The binder covers a surface of the ribonuclease P protein component from Micrococcales made of strands rich in valine and leucine, a proline-rich loop, and a neighboring helix bearing lysine and arginine side chains. It is a 90-residue minibinder that meets this surface mainly with its first and third helices. Every structure and outcome here is computed, and none comes from measurement.

Target sequence: MHLTTTTDPGPPVVGLVVSKAVGNAVVRNRVKRRLRALVRPRLDSLDAGTLVVVRAQSAASTATSDQLARDLDGGLGRARDRAARRATGHGR

Starting binder sequence: SSSSEEEEENKKVKMMLAIMKLFRPEALRVLKENPGKSRREKKNLLLKLFKPIAKKYKLKNGLGGLKLDEEDYENTVEFYLDAVELARKR

Each trial mutates the binder and is compared with the baseline, the best design up to that point.

## Trial 1: position 17

Binding to the target under p.Leu17Tyr is predicted to improve. Leu17, in the binder's first helix, lies against target His2, Leu51 and Val53. Tyrosine gives up His2, keeps the other two, reaches Val52 and hydrogen-bonds to the Val53 backbone. A ring with a polar tip plausibly suits a strand that offers both hydrophobic side chains and an exposed backbone. The mutation is carried forward.

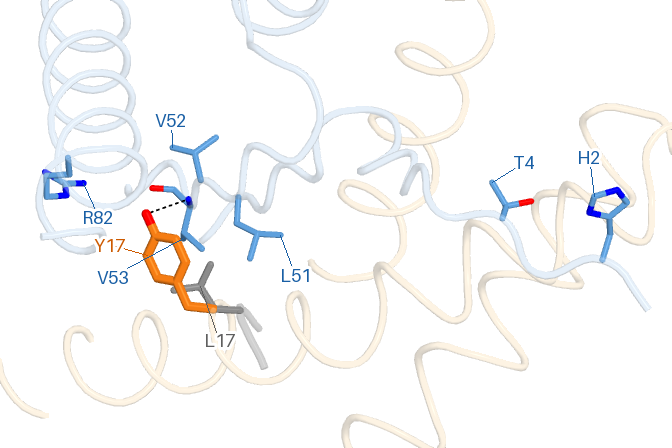
The p.Leu17Tyr site near target Leu51, Val52 and Val53, with the old side chain gray, the new one orange and target residues blue. The close-ups each come from a single predicted structure, whose polar contacts are dashed; some don't hold up in repeat predictions, and the text doesn't count them.

## Trial 2: positions 9, 13 and 87

With p.Glu9Gly, p.Val13Ser and p.Ala87Arg, the binder ranks above the baseline in predicted binding. In the first helix, Gly9 only grazes target Ser19, where glutamate rested, and Ser13 keeps target Arg55 but lets go of Val53. In the third helix, Ala87 had no lasting contact, whereas arginine lies along target Pro12 and hydrogen-bonds to the Leu46 backbone. That added reach may help, but the three effects cannot be separated. All three mutations enter the baseline.

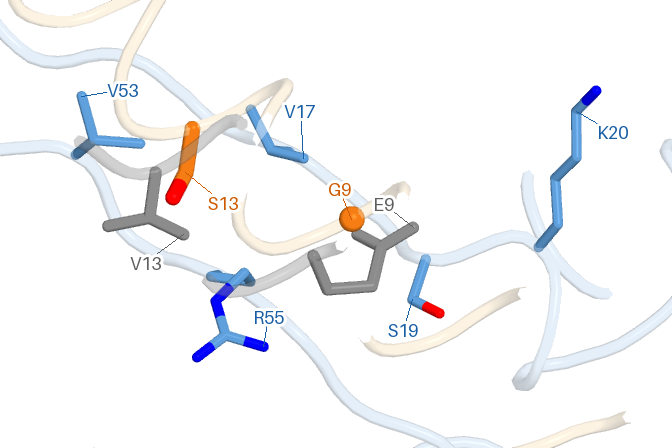
The p.Glu9Gly and p.Val13Ser sites with target Val17, Ser19, Val53 and Arg55.

## Trial 3: positions 8, 20 and 69

For p.Glu8Trp, p.Met20Ser and p.Asp69Arg together, the computed binding call is unfavorable. Binder Met20 spreads across target Val13, Val14, Gly15, Leu51 and Val53, a patch that serine can hardly reach. Trp8 loses glutamate's contact with target Lys20. In a binder loop, Arg69 trades a salt bridge to target Lys32 for a place near the like-charged Arg28. Any of these could contribute, and none is kept.

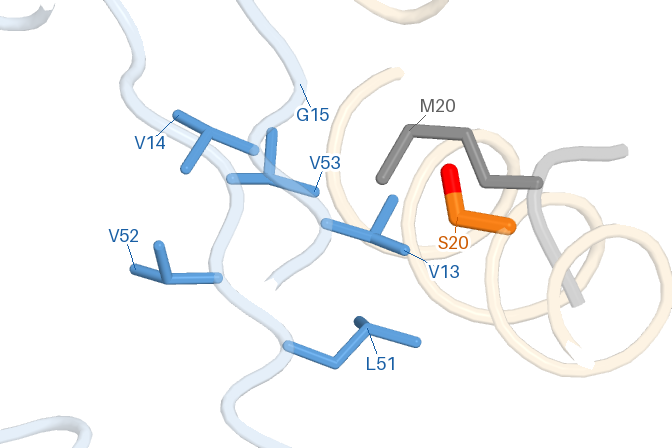
The p.Met20Ser site with target Val13, Val14, Gly15, Leu51 and Val53.

## Trial 4: positions 9, 24 and 79

The mutations are p.Gly9Asp, p.Arg24Leu and p.Phe79Gln, and predicted binding is greatly weakened relative to the baseline. Phe79, in the binder's third helix, sits among target Val14, Leu16, Arg36, Val39 and Leu43. Glutamine hydrogen-bonds to the Arg36 backbone but abandons Val14, Leu16 and Leu43. Leu24 cannot make arginine's hydrogen bond to the target Gly49 backbone, while Asp9 gains one to target Ser19. Lost hydrophobic burial is a plausible cause, though not an isolated one. The set is dropped.

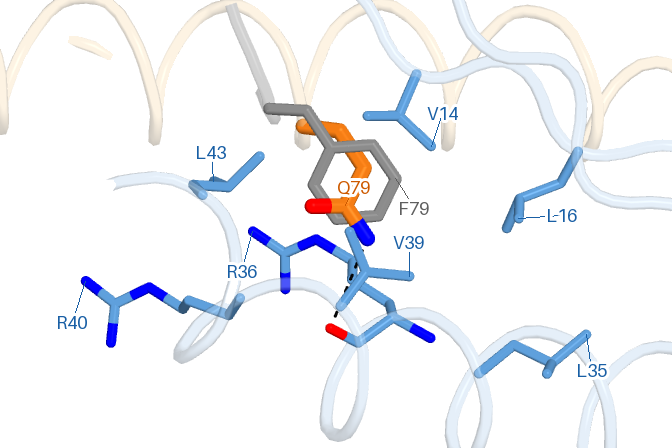
The p.Phe79Gln site with target Val14, Leu16, Arg36, Val39 and Leu43.

## Trial 5: positions 5, 10 and 67

When it comes to p.Glu5Asp, p.Asn10Glu and p.Lys67Pro, predicted binding stays about where it was. Asp5 rests against target Lys20 and Ala21 as glutamate did. Glu10 only brushes target Arg55, which asparagine contacted, and forms no salt bridge despite its opposite charge. Binder loop position 67 stays clear of the target with either residue. The baseline stands.

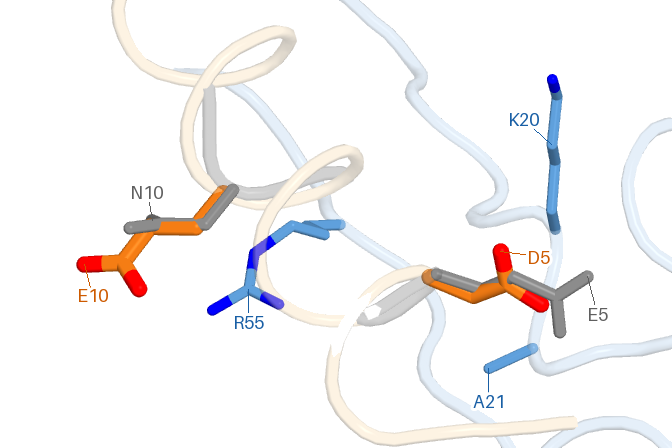
The p.Glu5Asp and p.Asn10Glu sites with target Lys20, Ala21 and Arg55.

## Trial 6: position 5

Binding under p.Glu5Asp alone is predicted to be essentially preserved. Near the start of the binder's first helix, the shorter acid keeps the same contacts with target Lys20 and Ala21, so the extra length of glutamate seems unnecessary. The mutation is not adopted.

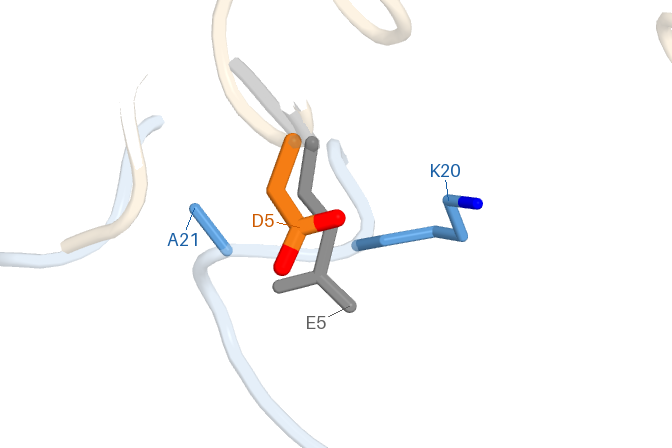
The p.Glu5Asp site with target Lys20 and Ala21.

## Trial 7: position 5

With p.Glu5Tyr, the binder is expected to rank alongside the baseline. The neutral ring touches target Lys20 and Ala21 just as the acids do, suggesting that neither charge nor size matters much at this edge of the interface. Binder Lys32 picks up a salt bridge to target Asp8 without evident benefit. Glu5 stays.

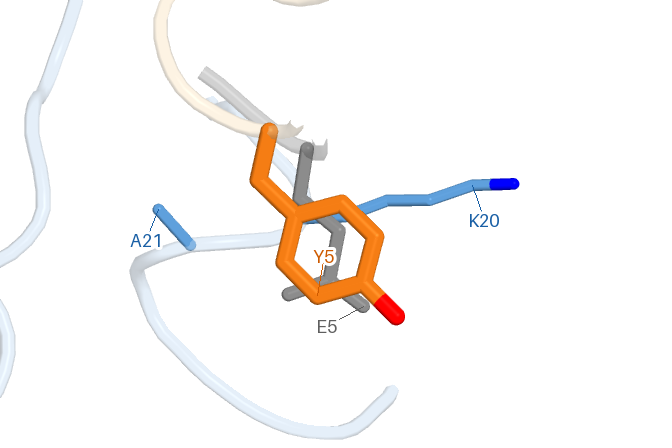
The p.Glu5Tyr site with target Lys20 and Ala21.

## Trial 8: position 79

For p.Phe79His, the computed binding call is strongly unfavorable. Histidine retains most of phenylalanine's neighbors and hydrogen-bonds to the target Val14 backbone, but no longer reaches Leu43. Binder Glu71 and Asn75 also lose their hold on target Arg36. This single mutation suggests that a smaller, polar ring is a poor match for the largely hydrophobic pocket, even with an added hydrogen bond. Phe79 is retained.

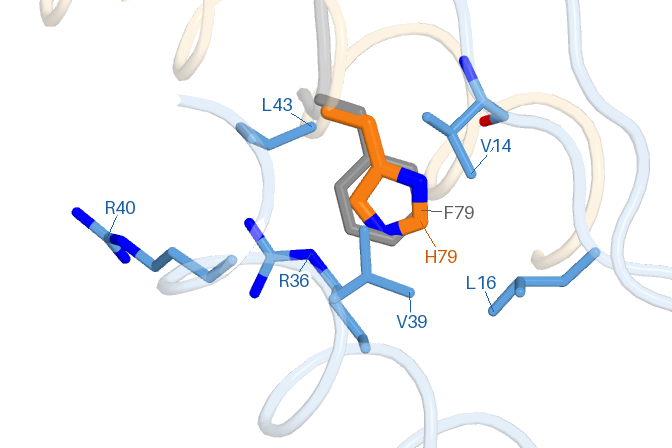
The p.Phe79His site with target Val14, Leu16, Arg36, Val39 and Leu43.

## Trial 9: positions 17, 79 and 87

Here the mutations are p.Tyr17Asn, p.Phe79Trp and p.Arg87Leu, and predicted binding is weaker than the baseline's. Asn17 scarcely meets target Leu51 and Val53, where tyrosine rested. Leu87 shifts from target Pro12 to Pro11 and lacks the hydrogen bond to the Leu46 backbone. Trp79 keeps all of phenylalanine's contacts and adds target Gly15, so its contacts do not explain the decline, and its own effect is unresolved. None is carried forward.

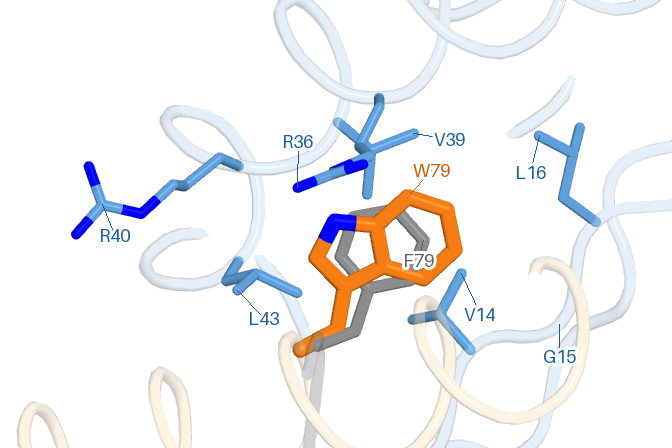
The p.Phe79Trp site with target Val14, Gly15, Leu16, Arg36, Val39 and Leu43.

## Trial 10: positions 28, 75 and 87

As for p.Leu28Val, p.Asn75Leu and p.Arg87Asp, modelled binding gets worse. The shorter Val28, in the binder's first helix, loses target Gly10. Leu75 gains contact with target Leu16 and Lys32 but cannot hydrogen-bond to Arg36 as asparagine does. Asp87, like leucine before it, moves to target Pro11 and leaves the Leu46 backbone. The lost hydrogen bonds may matter, though no one mutation can be blamed. The baseline is unchanged.

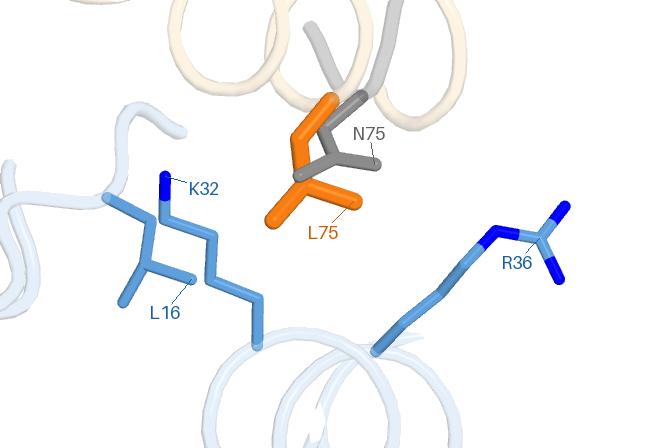
The p.Asn75Leu site with target Leu16, Lys32 and Arg36.

## Trial 11: positions 6, 17 and 83

Binding under p.Glu6Tyr, p.Tyr17Arg and p.Ala83Leu is predicted to be severely impaired. Binder Glu6 hydrogen-bonds to target Ser19 and Ser58 and touches Ala21 and Gln57, of which tyrosine keeps only Gln57. Arg17 loses target Val53 and brings a charge beside the hydrophobic Leu51. Leu83 adds target Leu43 to alanine's contact with Pro12. The first two changes look the likelier costs, although crowding by Leu83 cannot be excluded. All three are discarded.

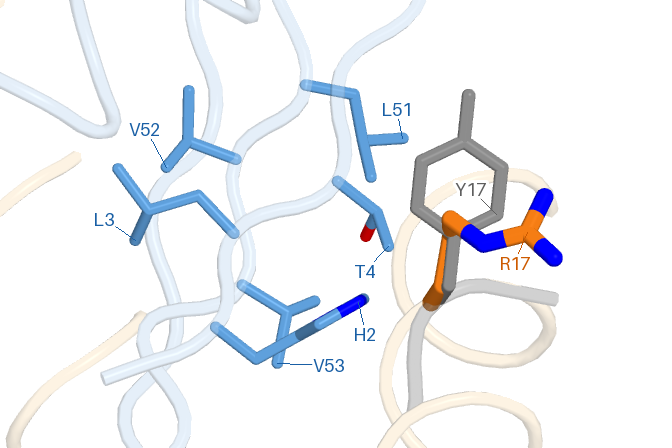
The p.Tyr17Arg site with target Leu51, Val52 and Val53.

## Trial 12: position 75

With p.Asn75Asp, the binder ranks about level with the baseline in predicted binding. Aspartate replaces the hydrogen bond to target Arg36 with salt bridges to both Lys32 and Arg36. Meanwhile, binder Asp69 and Glu71 lose their bridges to those same residues. The new acid appears to take over existing partners, leaving little net gain. Asn75 stays.

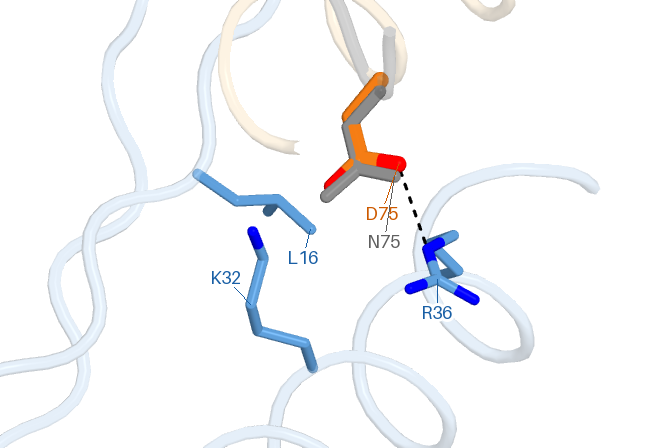
The p.Asn75Asp site with target Leu16, Lys32 and Arg36.

## Trial 13: positions 10, 17 and 83

For p.Asn10Tyr, p.Tyr17Asn and p.Ala83Val, the computed binding call is neutral. Tyr10 lies against target Arg55 as asparagine did, and Asn17 again largely withdraws from target Leu51 and Val53. Val83 keeps target Pro12 and adds Leu43, while binder Arg87 gains a hydrogen bond to the target Asp44 backbone. Gains may offset losses, but in this combination Tyr17 is dispensable. The set is not adopted.

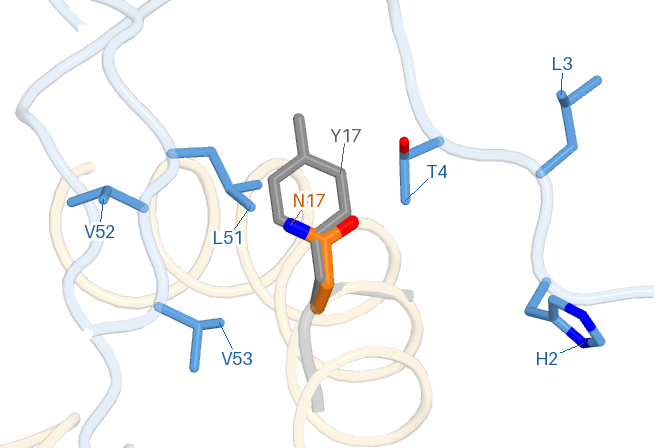
The p.Tyr17Asn site with target Leu51, Val52 and Val53.

## Trial 14: positions 9, 13 and 83

The mutations are p.Gly9Phe, p.Ser13Val and p.Ala83Ser, and predicted binding is about unchanged. Where glycine made only glancing contact, Phe9 covers target Val17, Val18, Ser19, Arg55 and Gln57. Binder Val13 adds target Val17 and Val53 to serine's contact with Arg55, and Ser83 keeps alanine's place by target Pro12. The contacts do not explain why the wider coverage brings no gain. The baseline remains.

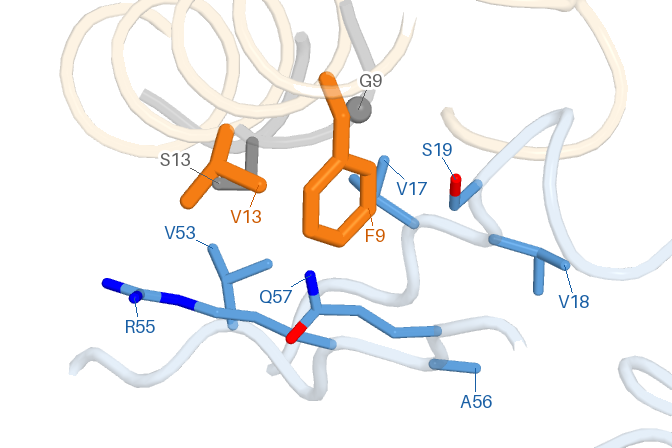
The p.Gly9Phe and p.Ser13Val sites with target Val17, Val18, Ser19, Val53, Arg55 and Gln57.

## Trial 15: positions 6, 13 and 71

When it comes to p.Glu6Ser, p.Ser13Asp and p.Glu71Ala, modelled binding declines. Ser6 appears too short to reach target Ser19 and Ser58, and keeps none of glutamate's contacts. Ala71, in the binder's third helix, loses the salt bridge to target Arg36. Asp13 forms one with target Arg55 and also meets Val53. Each mutation may have a share in the result, and none is kept.

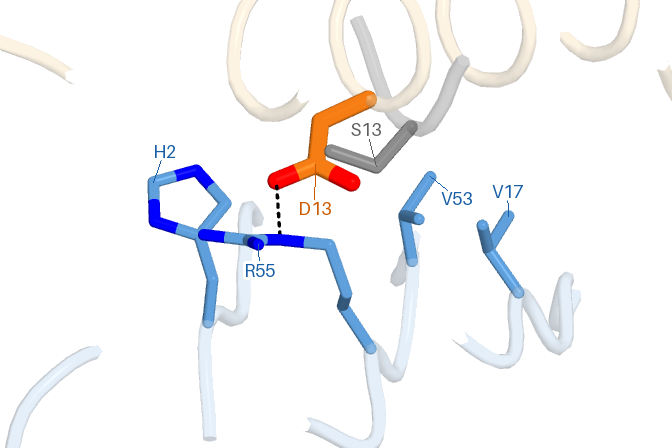
The p.Ser13Asp site with target Val17, Val53 and Arg55.

## Trial 16: position 79

Binding under p.Phe79Leu is predicted to be impaired. Leucine still touches target Val14, Leu16, Arg36 and Val39, but exchanges Leu43 for Arg40. Target Arg36 loses its bonds to binder Glu71 and Asn75 and pairs with binder Glu78 instead. The penalty is milder than with histidine, suggesting that hydrophobicity helps but that the pocket also prefers phenylalanine's size and shape. Phe79 stays.

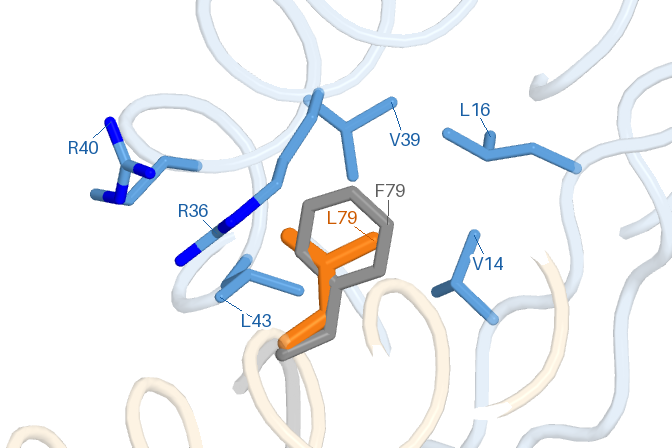
The p.Phe79Leu site with target Val14, Leu16, Arg36, Val39, Arg40 and Leu43.

## Trial 17: position 21

With p.Lys21Glu, the binder is expected to rank alongside the baseline. Both side chains lean from the first helix onto target Leu51. Since reversing the charge changes so little, the contact probably relies on their shared aliphatic stem. The mutation is not carried forward.

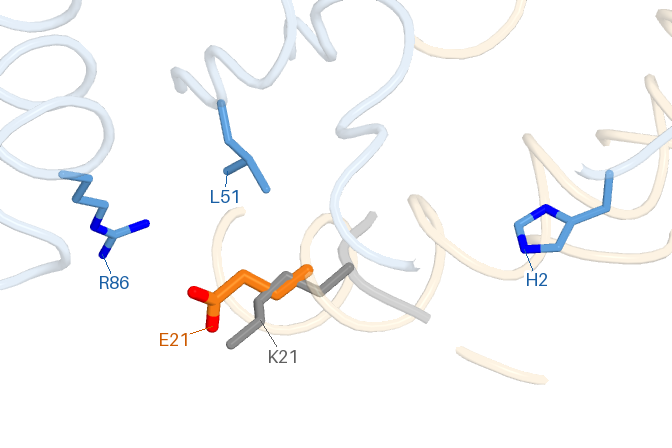
The p.Lys21Glu site with target His2, Leu51 and Arg86.

## Trial 18: position 13

For p.Ser13Asp alone, the computed binding call is unfavorable. Aspartate keeps serine's contact with target Arg55 and adds a salt bridge, so the contacts do not account for the loss. One possibility is that stripping water from a charged group near target Val17 and Val53 costs more than the bridge returns. Ser13 is retained.

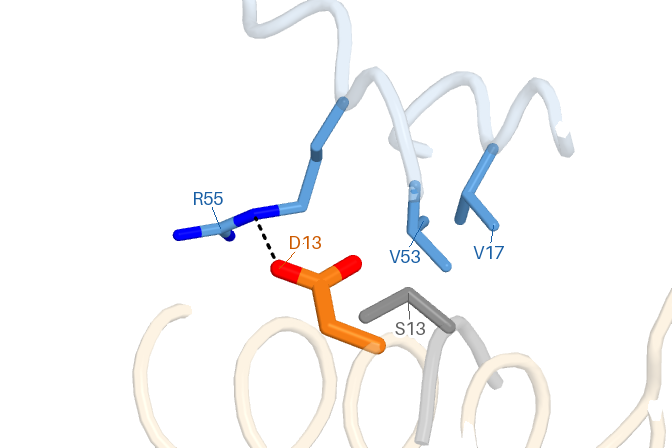
The p.Ser13Asp site with target Val17, Val53 and Arg55.

## Trial 19: positions 8, 23 and 79

The mutations are p.Glu8Asp, p.Phe23Leu and p.Phe79Leu, and predicted binding falls far below the baseline. Asp8 loses target Lys20, and Leu23 loses phenylalanine's faint contact with target Val13. Leu79 again swaps target Leu43 for Arg40, and binder Thr76 no longer hydrogen-bonds to the target Val14 backbone. The drop exceeds that for p.Phe79Leu alone, so one or both of the other mutations probably add to it. The set is dropped.

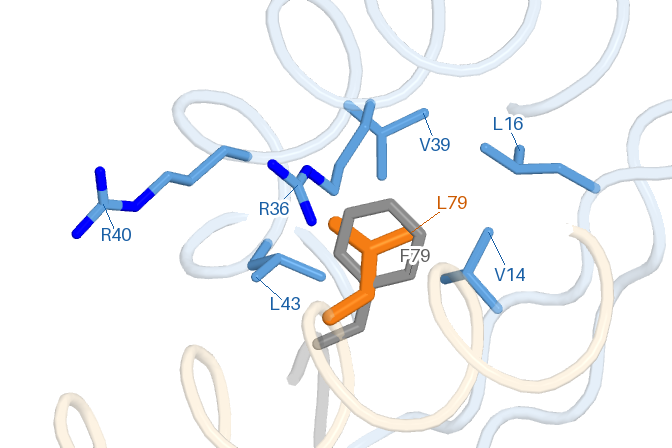
The p.Phe79Leu site with target Val14, Leu16, Arg36, Val39, Arg40 and Leu43.

## Final design

The best design overall comes from trial 2 and carries p.Glu9Gly, p.Val13Ser, p.Leu17Tyr and p.Ala87Arg. Its predicted binding is far better than that of the starting binder, and its interface is modelled with confidence.

Final binder sequence: SSSSEEEEGNKKSKMMYAIMKLFRPEALRVLKENPGKSRREKKNLLLKLFKPIAKKYKLKNGLGGLKLDEEDYENTVEFYLDAVELRRKR

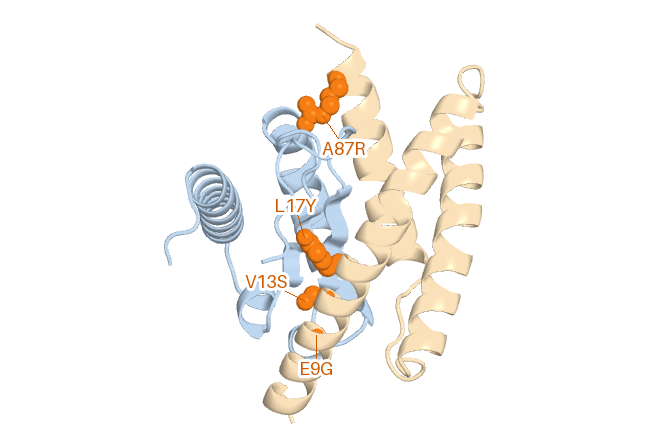
The whole final complex, with the target pale blue, the binder pale orange and side chains that differ from the start as orange spheres.

## What the target wants

The predictions favor hydrophobic side chains on the strands and the adjoining pocket, with polar contacts around them. The clearest preference is for binder Phe79 among target Val14, Leu16, Val39 and Leu43. Tyrosine beats leucine at binder position 17, over target Leu51 and Val53, although its backbone hydrogen bond does not persist in the final model and one combination tolerates asparagine.

Binder Met20 on the strands, Glu6 by target Ser19 and Ser58, Glu8 by target Lys20, and the arginines at binder positions 24 and 87 that reach the target backbone all look worth keeping. Their replacements fare worse, though only in combination with other mutations. Binder Asp69, Glu71, Asp72 and Asp82 complement target Lys32, Arg36 and Arg40, and a further acid at position 75 brings no predicted gain. Binder positions 5 and 21 tolerate changes of charge, and position 10 appears permissive.

The predictions favor a small, uncharged residue at binder position 13, and argue against aspartate there and against smaller or polar replacements for Phe79. In these models, a new salt bridge or hydrogen bond is not enough when the side chain fits its surroundings poorly.